# Mutating a nanobody against a SpoU-type methyltransferase

The target was a SpoU-type tRNA/rRNA methyltransferase domain-containing protein from Bacilli, possibly just one domain of it.

Target sequence: MTNHVVLYEPLMPANTGNIARTCAGTDTVLDLIEPLGFSLDDKHMKRAGLDYWDKVKINKHDSLEDFFSYIAS

Starting nanobody: QVQLVESGGGLVQAGGSLRLSCAASGFTDLIDFVAWYRQAPGKEREWVAAIDLVTGRLRYADSVKGRFTISRDNAKNTVYLQMNSLKPEDTAVYYCNVLVRISPGAYLPYWGQGTQVTVSA

Co-folded model of the target and the binder:
């Protein structure tokens, strides 16, 4: 069973980074639902605790409907 | 900890109707989204309908638009799926899923155990 944390239209990269650190430690997938208030590029994620970003499984969804269609497990 | 109980499934002839219920207990004030999914034998689970409990926005998969209606009863912490004009291809186990807020904008998904719907020709 795969655990998920879902972020709905997140605005703050620091909050996303903190949650990503927890997901990396618990084998949890992070689902992000657009629009994001920040970029997922390396520079922005360094400010949000980049050490954990490469260890987190992250799915980005263009809409809530796309997320609903994706999360069928 | 949230608990979900689906009910209302059964056997019905094509063209008939059923109403499914998803009753929630525990952390009900933190449930912002409720969705229905279904899984037919040998197929992947698919999304059917959803309600945003904050805005009231209703969303439906194309395969059920015009036949299924999602609604809520806040007094009972229950979300309904009214299924009309049922077809044999609607035969599936129907699951309720909720997104429970753990902080602003962040959610954990929870699933019910499902209720069987069988539509005979």
């Amino acid at each position: 069973m795969t655990n998920h944390v879902v972020l709905y239209e997140p605005l703050m990269p620091a909050n996303t980074g903190n949650i990503a650190r927890t997901c990396a430690g618990t084998d949890t997938v992070l689902d992000l639902i657009e629009p994001l208030g920040f970029s997922l590029d390396d520079k922005h994620m360094k400010r949000a605790g980049l050490d954990y970003w490469d260890k987190v499984k992250i799915n980005k969804h263009d809409s809530l409907e796309d997320f609903f269609s994706y999360i069928a497990s | 900890q949230v608990q979900l109980v689906e009910s209302g499934g059964g056997l019905v002839q094509a063209g008939g109707s059923l109403r499914l219920s998803c009753a929630a207990s525990g952390f009900t004030d933190l449930i912002d989204f409720v969705a229905w999914y279904r899984q037919a034998p040998g197929k992947e689970r698919e999304w059917v309908a959803a309600i945003d409990l904050v805005t009231g926005r209703l969303r439906y998969a194309d395969s059920v638009k015009g036949r299924f209606t999602i609604s809520r009863d806040n007094a009972k912490n229950t979300v309904y799926l009214q299924m009309n004009s049922l077809k044999p291809e609607d035969t599936a186990v129907y699951y309720c899923n909720v997104l429970v807020r753990i902080s602003p904008g962040a959610y954990l998904p929870y699933w019910g155990q499902g209720t069987q719907v069988t539509v005979s020709a």

The site comprised a target strand, His4 to Tyr8, and a largely hydrophobic helical face, Leu64 to Ala72. The nanobody's CDR3 paired with the strand, while its framework and other CDRs covered the helix. Numbering is sequential along each chain and follows no antibody scheme.

All structures and binding effects here were computed, and none was measured. Each mutant was made from, and compared with, the reference: the best design up to that point.

## 1. p.Arg59Gln, p.Tyr107Ala and p.Leu108Gln

In CDR2, Arg59 lay against target Leu64 and formed a salt bridge with Glu65. In CDR3, Tyr107 hydrogen-bonded backbone to backbone with target Val6 and rested on Tyr8, while Leu108 covered Val5.

The mutant ranked far lower, with no reliable pose. Losing a charge pair and hydrophobic cover together may have been too much, though no single mutation could be blamed.

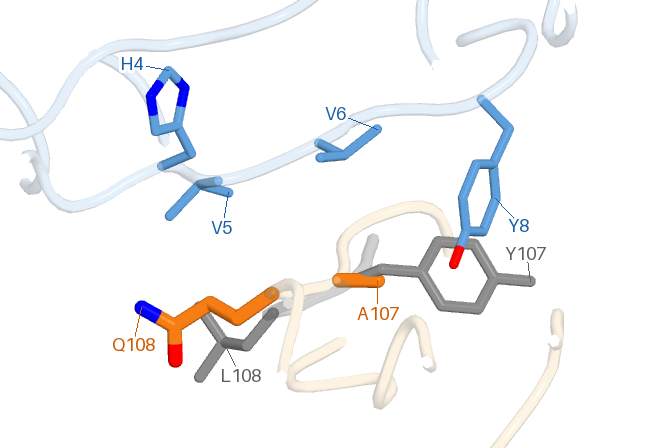
The p.Tyr107Ala and p.Leu108Gln mutations near target His4, Val5, Val6 and Tyr8, with old side chains gray, new ones orange and target residues blue. The close-ups each come from a single predicted structure, whose polar contacts are dashed; the text goes by what most predictions agree on, which may be fewer bonds.

## 2. p.Arg57Gly

Arg57 in CDR2 also formed a salt bridge with target Glu65. Without it, predicted binding was essentially unchanged, and the reference stayed. Gly57 made no lasting contact, but nanobody Trp47 now met Glu65. The bridge was probably dispensable because Arg59 remained to pair with that carboxylate.

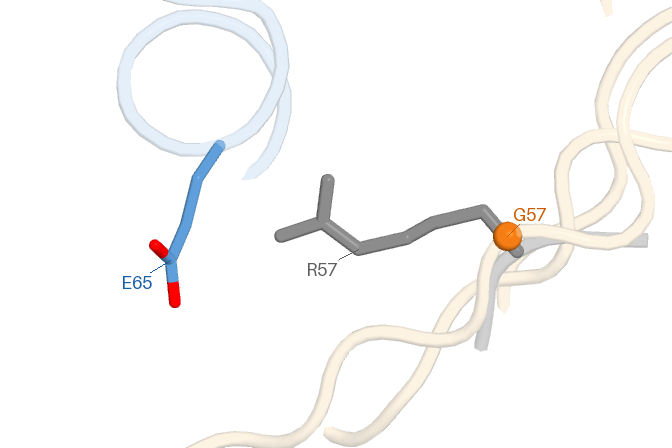
The p.Arg57Gly mutation beside target Glu65.

## 3. p.Ala106Tyr

Ala106 in CDR3 only grazed target Val6, Leu7 and Ile19. The tyrosine mutant was predicted to bind far worse and could not be placed with confidence. Those light contacts probably marked a space too shallow for a ring.

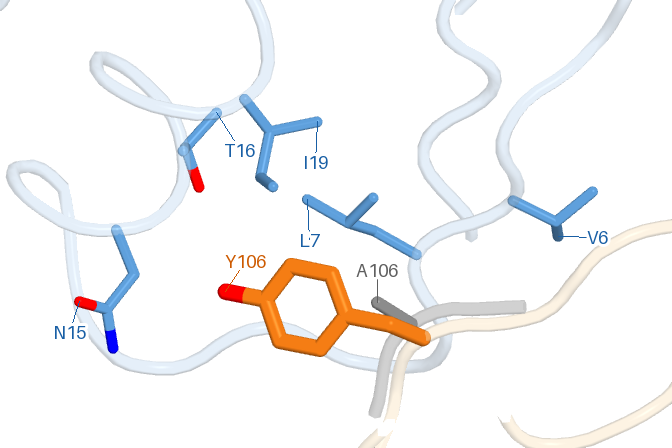
The p.Ala106Tyr mutation among target Val6, Leu7, Asn15, Thr16 and Ile19.

## 4. p.Arg59Gly, p.Leu99Tyr and p.Gly105Val

Arg59 engaged target Leu64 and Glu65, Leu99 in CDR3 sat against Phe67, and Gly105 shared a backbone hydrogen bond with Tyr8. The modelled interface deteriorated sharply, leaving no dependable pose. The lost salt bridge, crowding at 99 or branching at 105 could each have contributed.

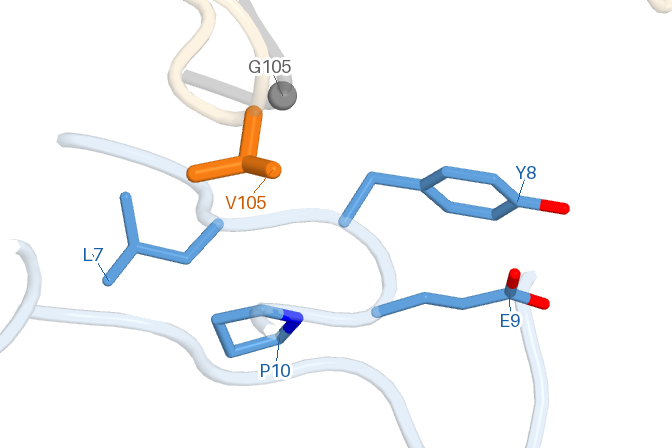
The p.Gly105Val mutation near target Leu7, Tyr8, Glu9 and Pro10.

## 5. p.Gly105Glu

Gly105 offered only its backbone bond to target Tyr8. With glutamate, the nanobody was predicted to bind more tightly, and this mutant became the reference.

Glu105 kept that bond, lay against target Pro10 and hydrogen-bonded to the Leu11 backbone; nanobody Trp47 also reached Glu65. A carboxylate suits exposed loop amides, which likely explained the gain.

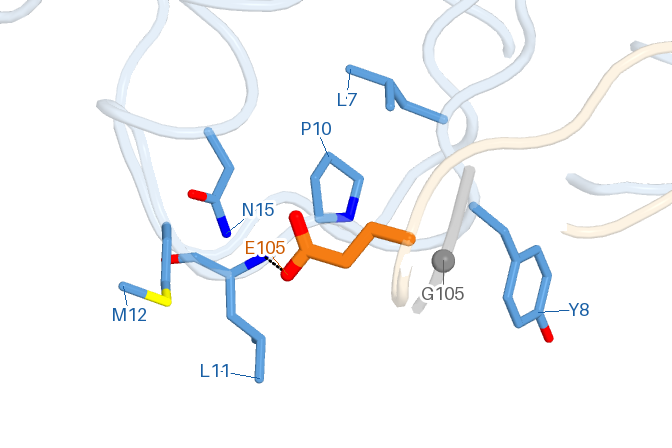
The p.Gly105Glu mutation with target Leu7, Tyr8, Pro10, Leu11, Met12 and Asn15.

## 6. p.Leu30Gly, p.Ser103Tyr and p.Pro109Ile

Leu30 in CDR1 had no consistent target contact. In CDR3, Ser103 brushed target Ile19 and Pro109 leaned on His4. The mutant ranked higher, and all three mutations were carried forward.

Tyr103 spread over target Asn15, Asn18 and Ile19, hydrogen-bonding to Asn18, as befits a polar ring on a partly polar helix. Ile109 retained target His4 and added the hydrophobic Val6, Phe67 and Ile71. Gly30 remained out of contact, and nanobody Ala35 left Phe68. The new packing plausibly helped, but credit could not be divided.

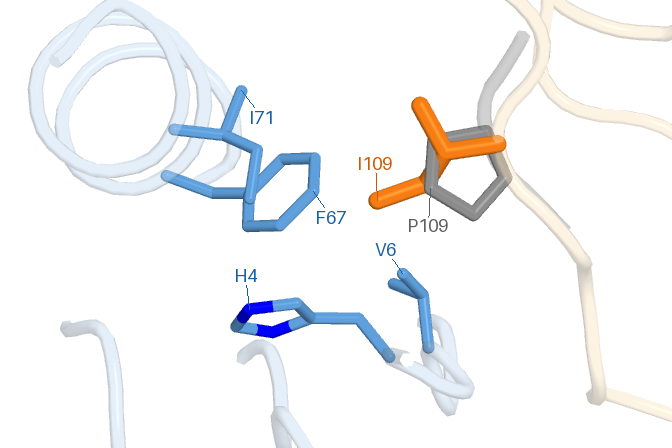
The p.Pro109Ile mutation among target His4, Val6, Phe67 and Ile71.

## 7. p.Arg57Asn, p.Glu105Tyr and p.Ile109Trp

Arg57 now only skimmed target Glu65. Glu105 contacted target Tyr8 and Pro10 and hydrogen-bonded to Asn15 and the Leu11 and Met12 backbone. Ile109 met target His4, Val6, Phe67 and Ile71.

This combination was predicted to bind more weakly. Asn57 lost touch with the target, and Trp109 kept isoleucine's partners. Tyr105 held the Tyr8 bond and covered Pro10 and Leu11, but lacked glutamate's other hydrogen bonds, a plausible though unproven cause.

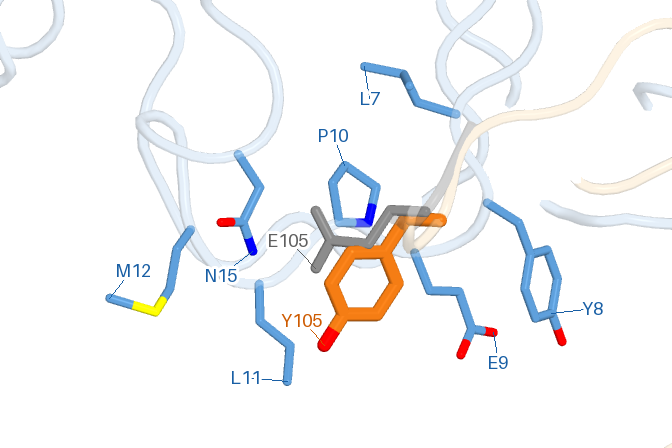
The p.Glu105Tyr mutation beside target Leu7 to Met12 and Asn15.

## 8. p.Leu99Ser, p.Tyr103Thr and p.Glu105Gly

Leu99 touched target Phe67, Tyr103 covered Asn15, Asn18 and Ile19, and Glu105 gripped the Pro10 to Met12 loop. Shortening all three gave a mutant predicted to bind much worse, with no credible pose. CDR3 had presumably lost too many anchors at once.

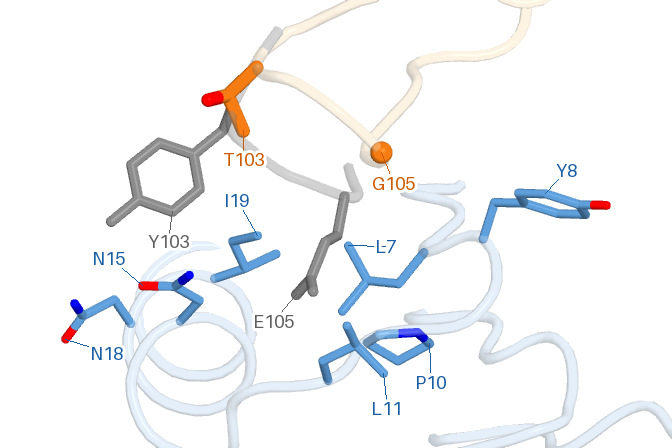
The p.Glu105Gly and p.Tyr103Thr mutations near target Leu7, Tyr8, Pro10, Leu11, Asn15, Asn18 and Ile19.

## 9. p.Leu108Ile

Leu108 rested on target Val5. With isoleucine the modelled interface improved, making this the new reference.

Ile108 itself only grazed target His4 and Val5. Nanobody Ala35 and Arg45 regained target Phe68 and Ala72, respectively, while Tyr37 lost its hydrogen bond to the Phe68 backbone and Ile109 left His4. These contacts did not clearly explain the gain; perhaps a beta-branched residue steadied CDR3 as a strand.

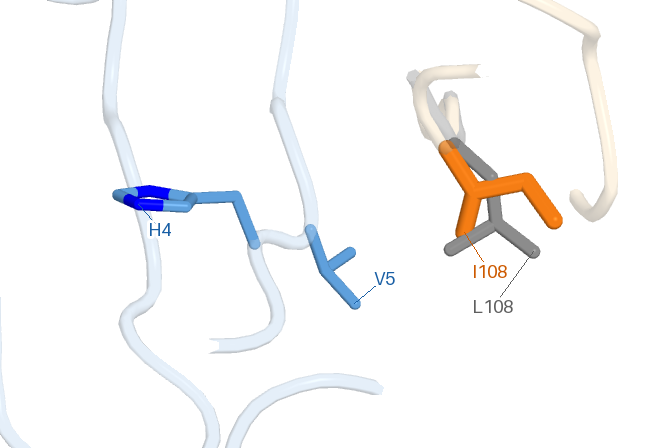
The p.Leu108Ile mutation beside target His4 and Val5.

## 10. p.Asn97Gly, p.Leu99Ile and p.Tyr103Asn

Asn97, at the base of CDR3, lightly touched target Ile71. Leu99 met target Phe67, and Tyr103 lay across Asn15, Asn18 and Ile19. The mutant ranked far lower and had no trustworthy pose. Losing the ring was one candidate cause, and reshaping the loop's base another.

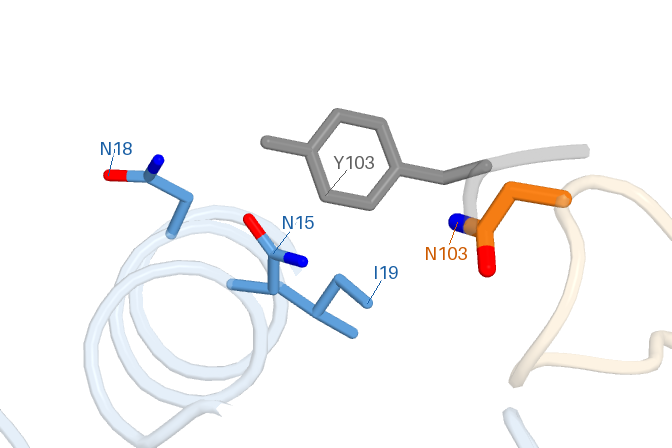
The p.Tyr103Asn mutation near target Asn15, Asn18 and Ile19.

## 11. p.Asn97Ser

Asn97 had only its marginal contact with target Ile71. The serine mutant ranked about level with the reference and was not kept. Ser97 made no regular contact, and nanobody Ile109 slipped off target Val6. The asparagine apparently contributed little.

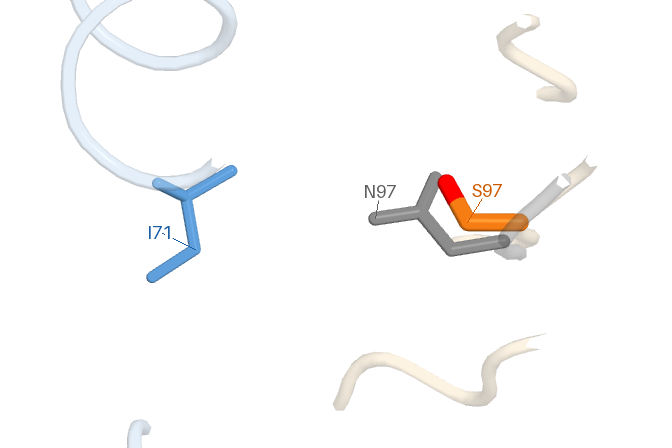
The p.Asn97Ser mutation near target Ile71.

## 12. p.Glu105Gly

Glu105 bonded to the backbone of target Tyr8, Leu11 and Met12 and lay on Pro10. The reversion was predicted to bind worse. Gly105 kept only the Tyr8 bond, and nanobody Ala106 lost its packing against target Ile19. This mirrored mutant 5 and pointed again to the glutamate side chain.

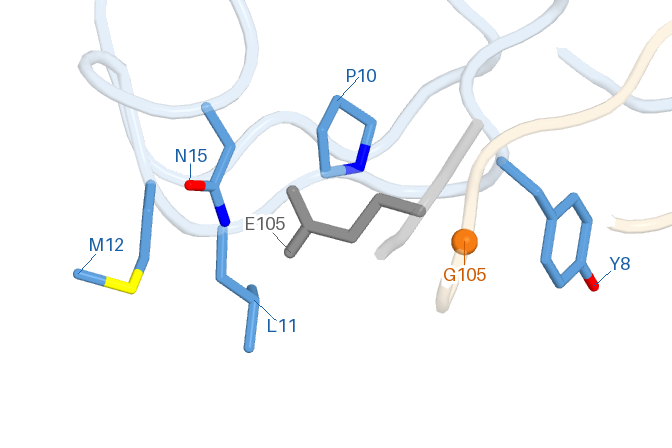
The p.Glu105Gly mutation with target Tyr8, Pro10, Leu11, Met12 and Asn15.

## 13. p.Leu99Phe, p.Tyr103Trp and p.Ile108Leu

Leu99 contacted target Phe67, Tyr103 covered Asn15, Asn18 and Ile19, and Ile108 skimmed His4 and Val5. The modelled interface deteriorated greatly.

Phe99 reached target Leu64, Phe67 and Phe68. Trp103 kept target Ile19 and hydrogen-bonded to Asn15 but lost Asn18. Leu108 still made only light contact, and Ile109 traded target Ile71 for Phe67. The larger rings may have disturbed the fit, although the mutant also undid the favorable change at 108.

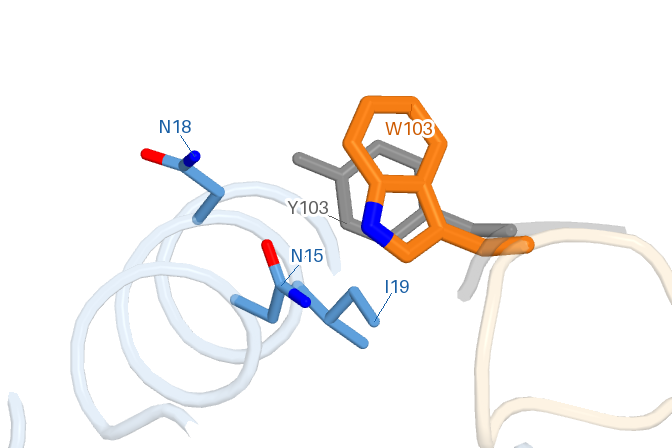
The p.Tyr103Trp mutation against target Asn15, Asn18 and Ile19.

## 14. p.Glu105Leu

Glu105 held the target loop from Pro10 to Met12 and paired with Tyr8. The leucine mutant was predicted to bind far more weakly.

Leu105 kept the backbone bond and settled against target Tyr8, abandoning the loop. Nanobody Tyr37, Tyr103 and Ala106 lost target Phe68, Asn15 and Ile19, respectively, though Ile109 regained His4. Since glycine had cost less, hydrophobic bulk probably displaced neighbors as well as forfeiting hydrogen bonds.

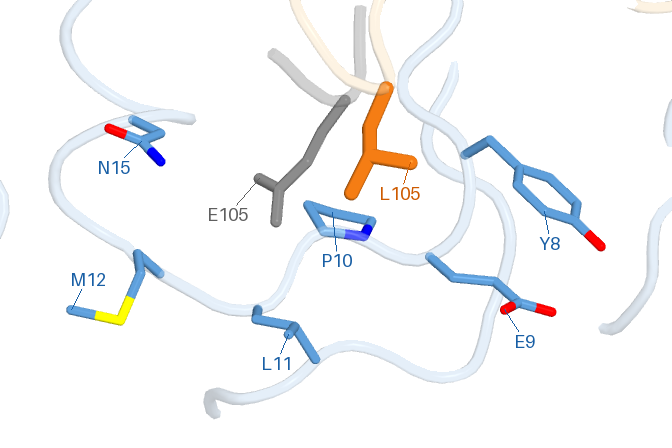
The p.Glu105Leu mutation beside target Tyr8 to Met12 and Asn15.

## 15. p.Phe33Tyr

Phe33 in CDR1 nestled against target Tyr8 and Leu64. Adding a hydroxyl made the mutant rank far lower. Tyr33 touched the same residues, so the contacts offered no explanation; burying an unpartnered polar group was one possibility.

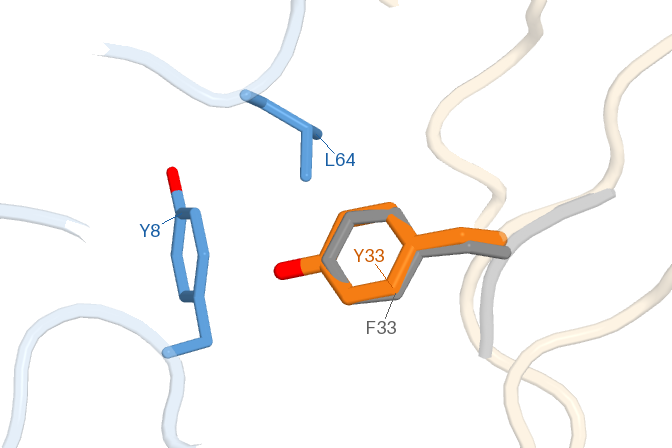
The p.Phe33Tyr mutation with target Tyr8 and Leu64.

## 16. p.Tyr107His

Tyr107 paired with the target Val6 backbone and rested on Tyr8. Histidine was predicted to bind about as well and was not adopted. His107 kept the backbone bond but lost the Tyr8 packing, while nanobody Leu99 gained target Val6. Strand pairing seemed to matter more here than the ring contact.

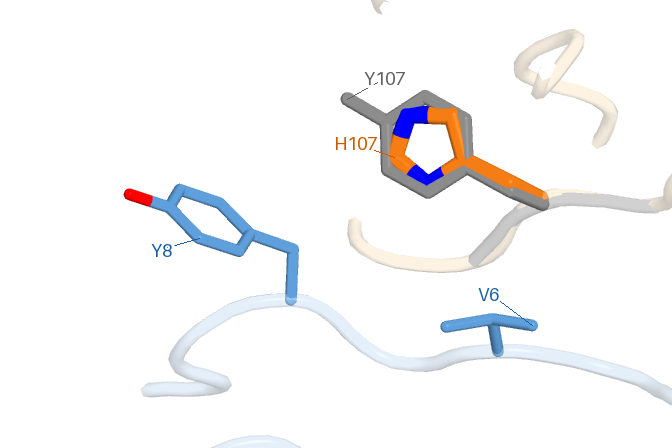
The p.Tyr107His mutation beside target Val6 and Tyr8.

## The best design and what the target wants

Mutant 9 was the best overall, carrying p.Leu30Gly, p.Ser103Tyr, p.Gly105Glu, p.Leu108Ile and p.Pro109Ile. It ranked far higher than the starting nanobody, with a confidently modelled interface.

Final nanobody: QVQLVESGGGLVQAGGSLRLSCAASGFTDGIDFVAWYRQAPGKEREWVAAIDLVTGRLRYADSVKGRFTISRDNAKNTVYLQMNSLKPEDTAVYYCNVLVRIYPEAYIIYWGQGTQVTVSA

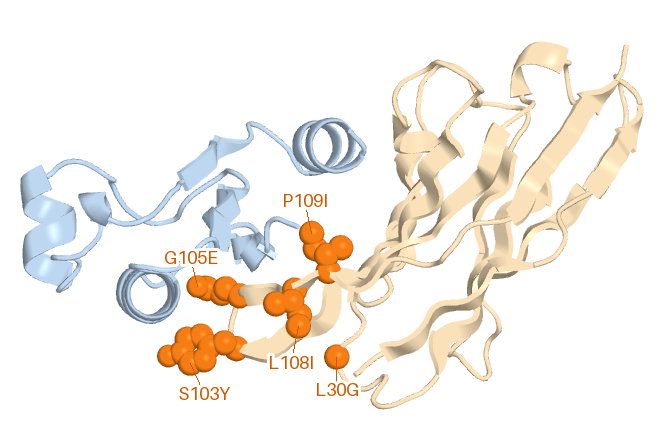
The final complex, with the target pale blue, the nanobody pale orange and side chains that differ from the start as orange spheres.

Along the target strand, the predictions favored backbone pairing of nanobody positions 105 and 107 with Tyr8 and Val6. They preferred glutamate at 105 to bond with the adjoining loop, small alanine at 106 and isoleucine over leucine at 108. Tyr103 on the target's Asn15 to Ile19 helix and Ile109 against Val6 and Ile71 were favored as part of a group.

On the target's Leu64 to Ala72 helix, the best model used hydrophobic packing from nanobody Phe33, Ala35, Tyr37, Trp47, Ala50, Leu99 and Trp111, flanked by Arg45 at Ala72 and Arg59 at Glu65. Every mutant altering 59 or 99 ranked far lower, though always with other mutations present. Positions 57, 97 and 107 tolerated glycine, serine and histidine, respectively.

The predictions argued most clearly against a hydroxyl on the ring at 33, tyrosine's bulk at 106, and leucine or glycine in place of glutamate at 105.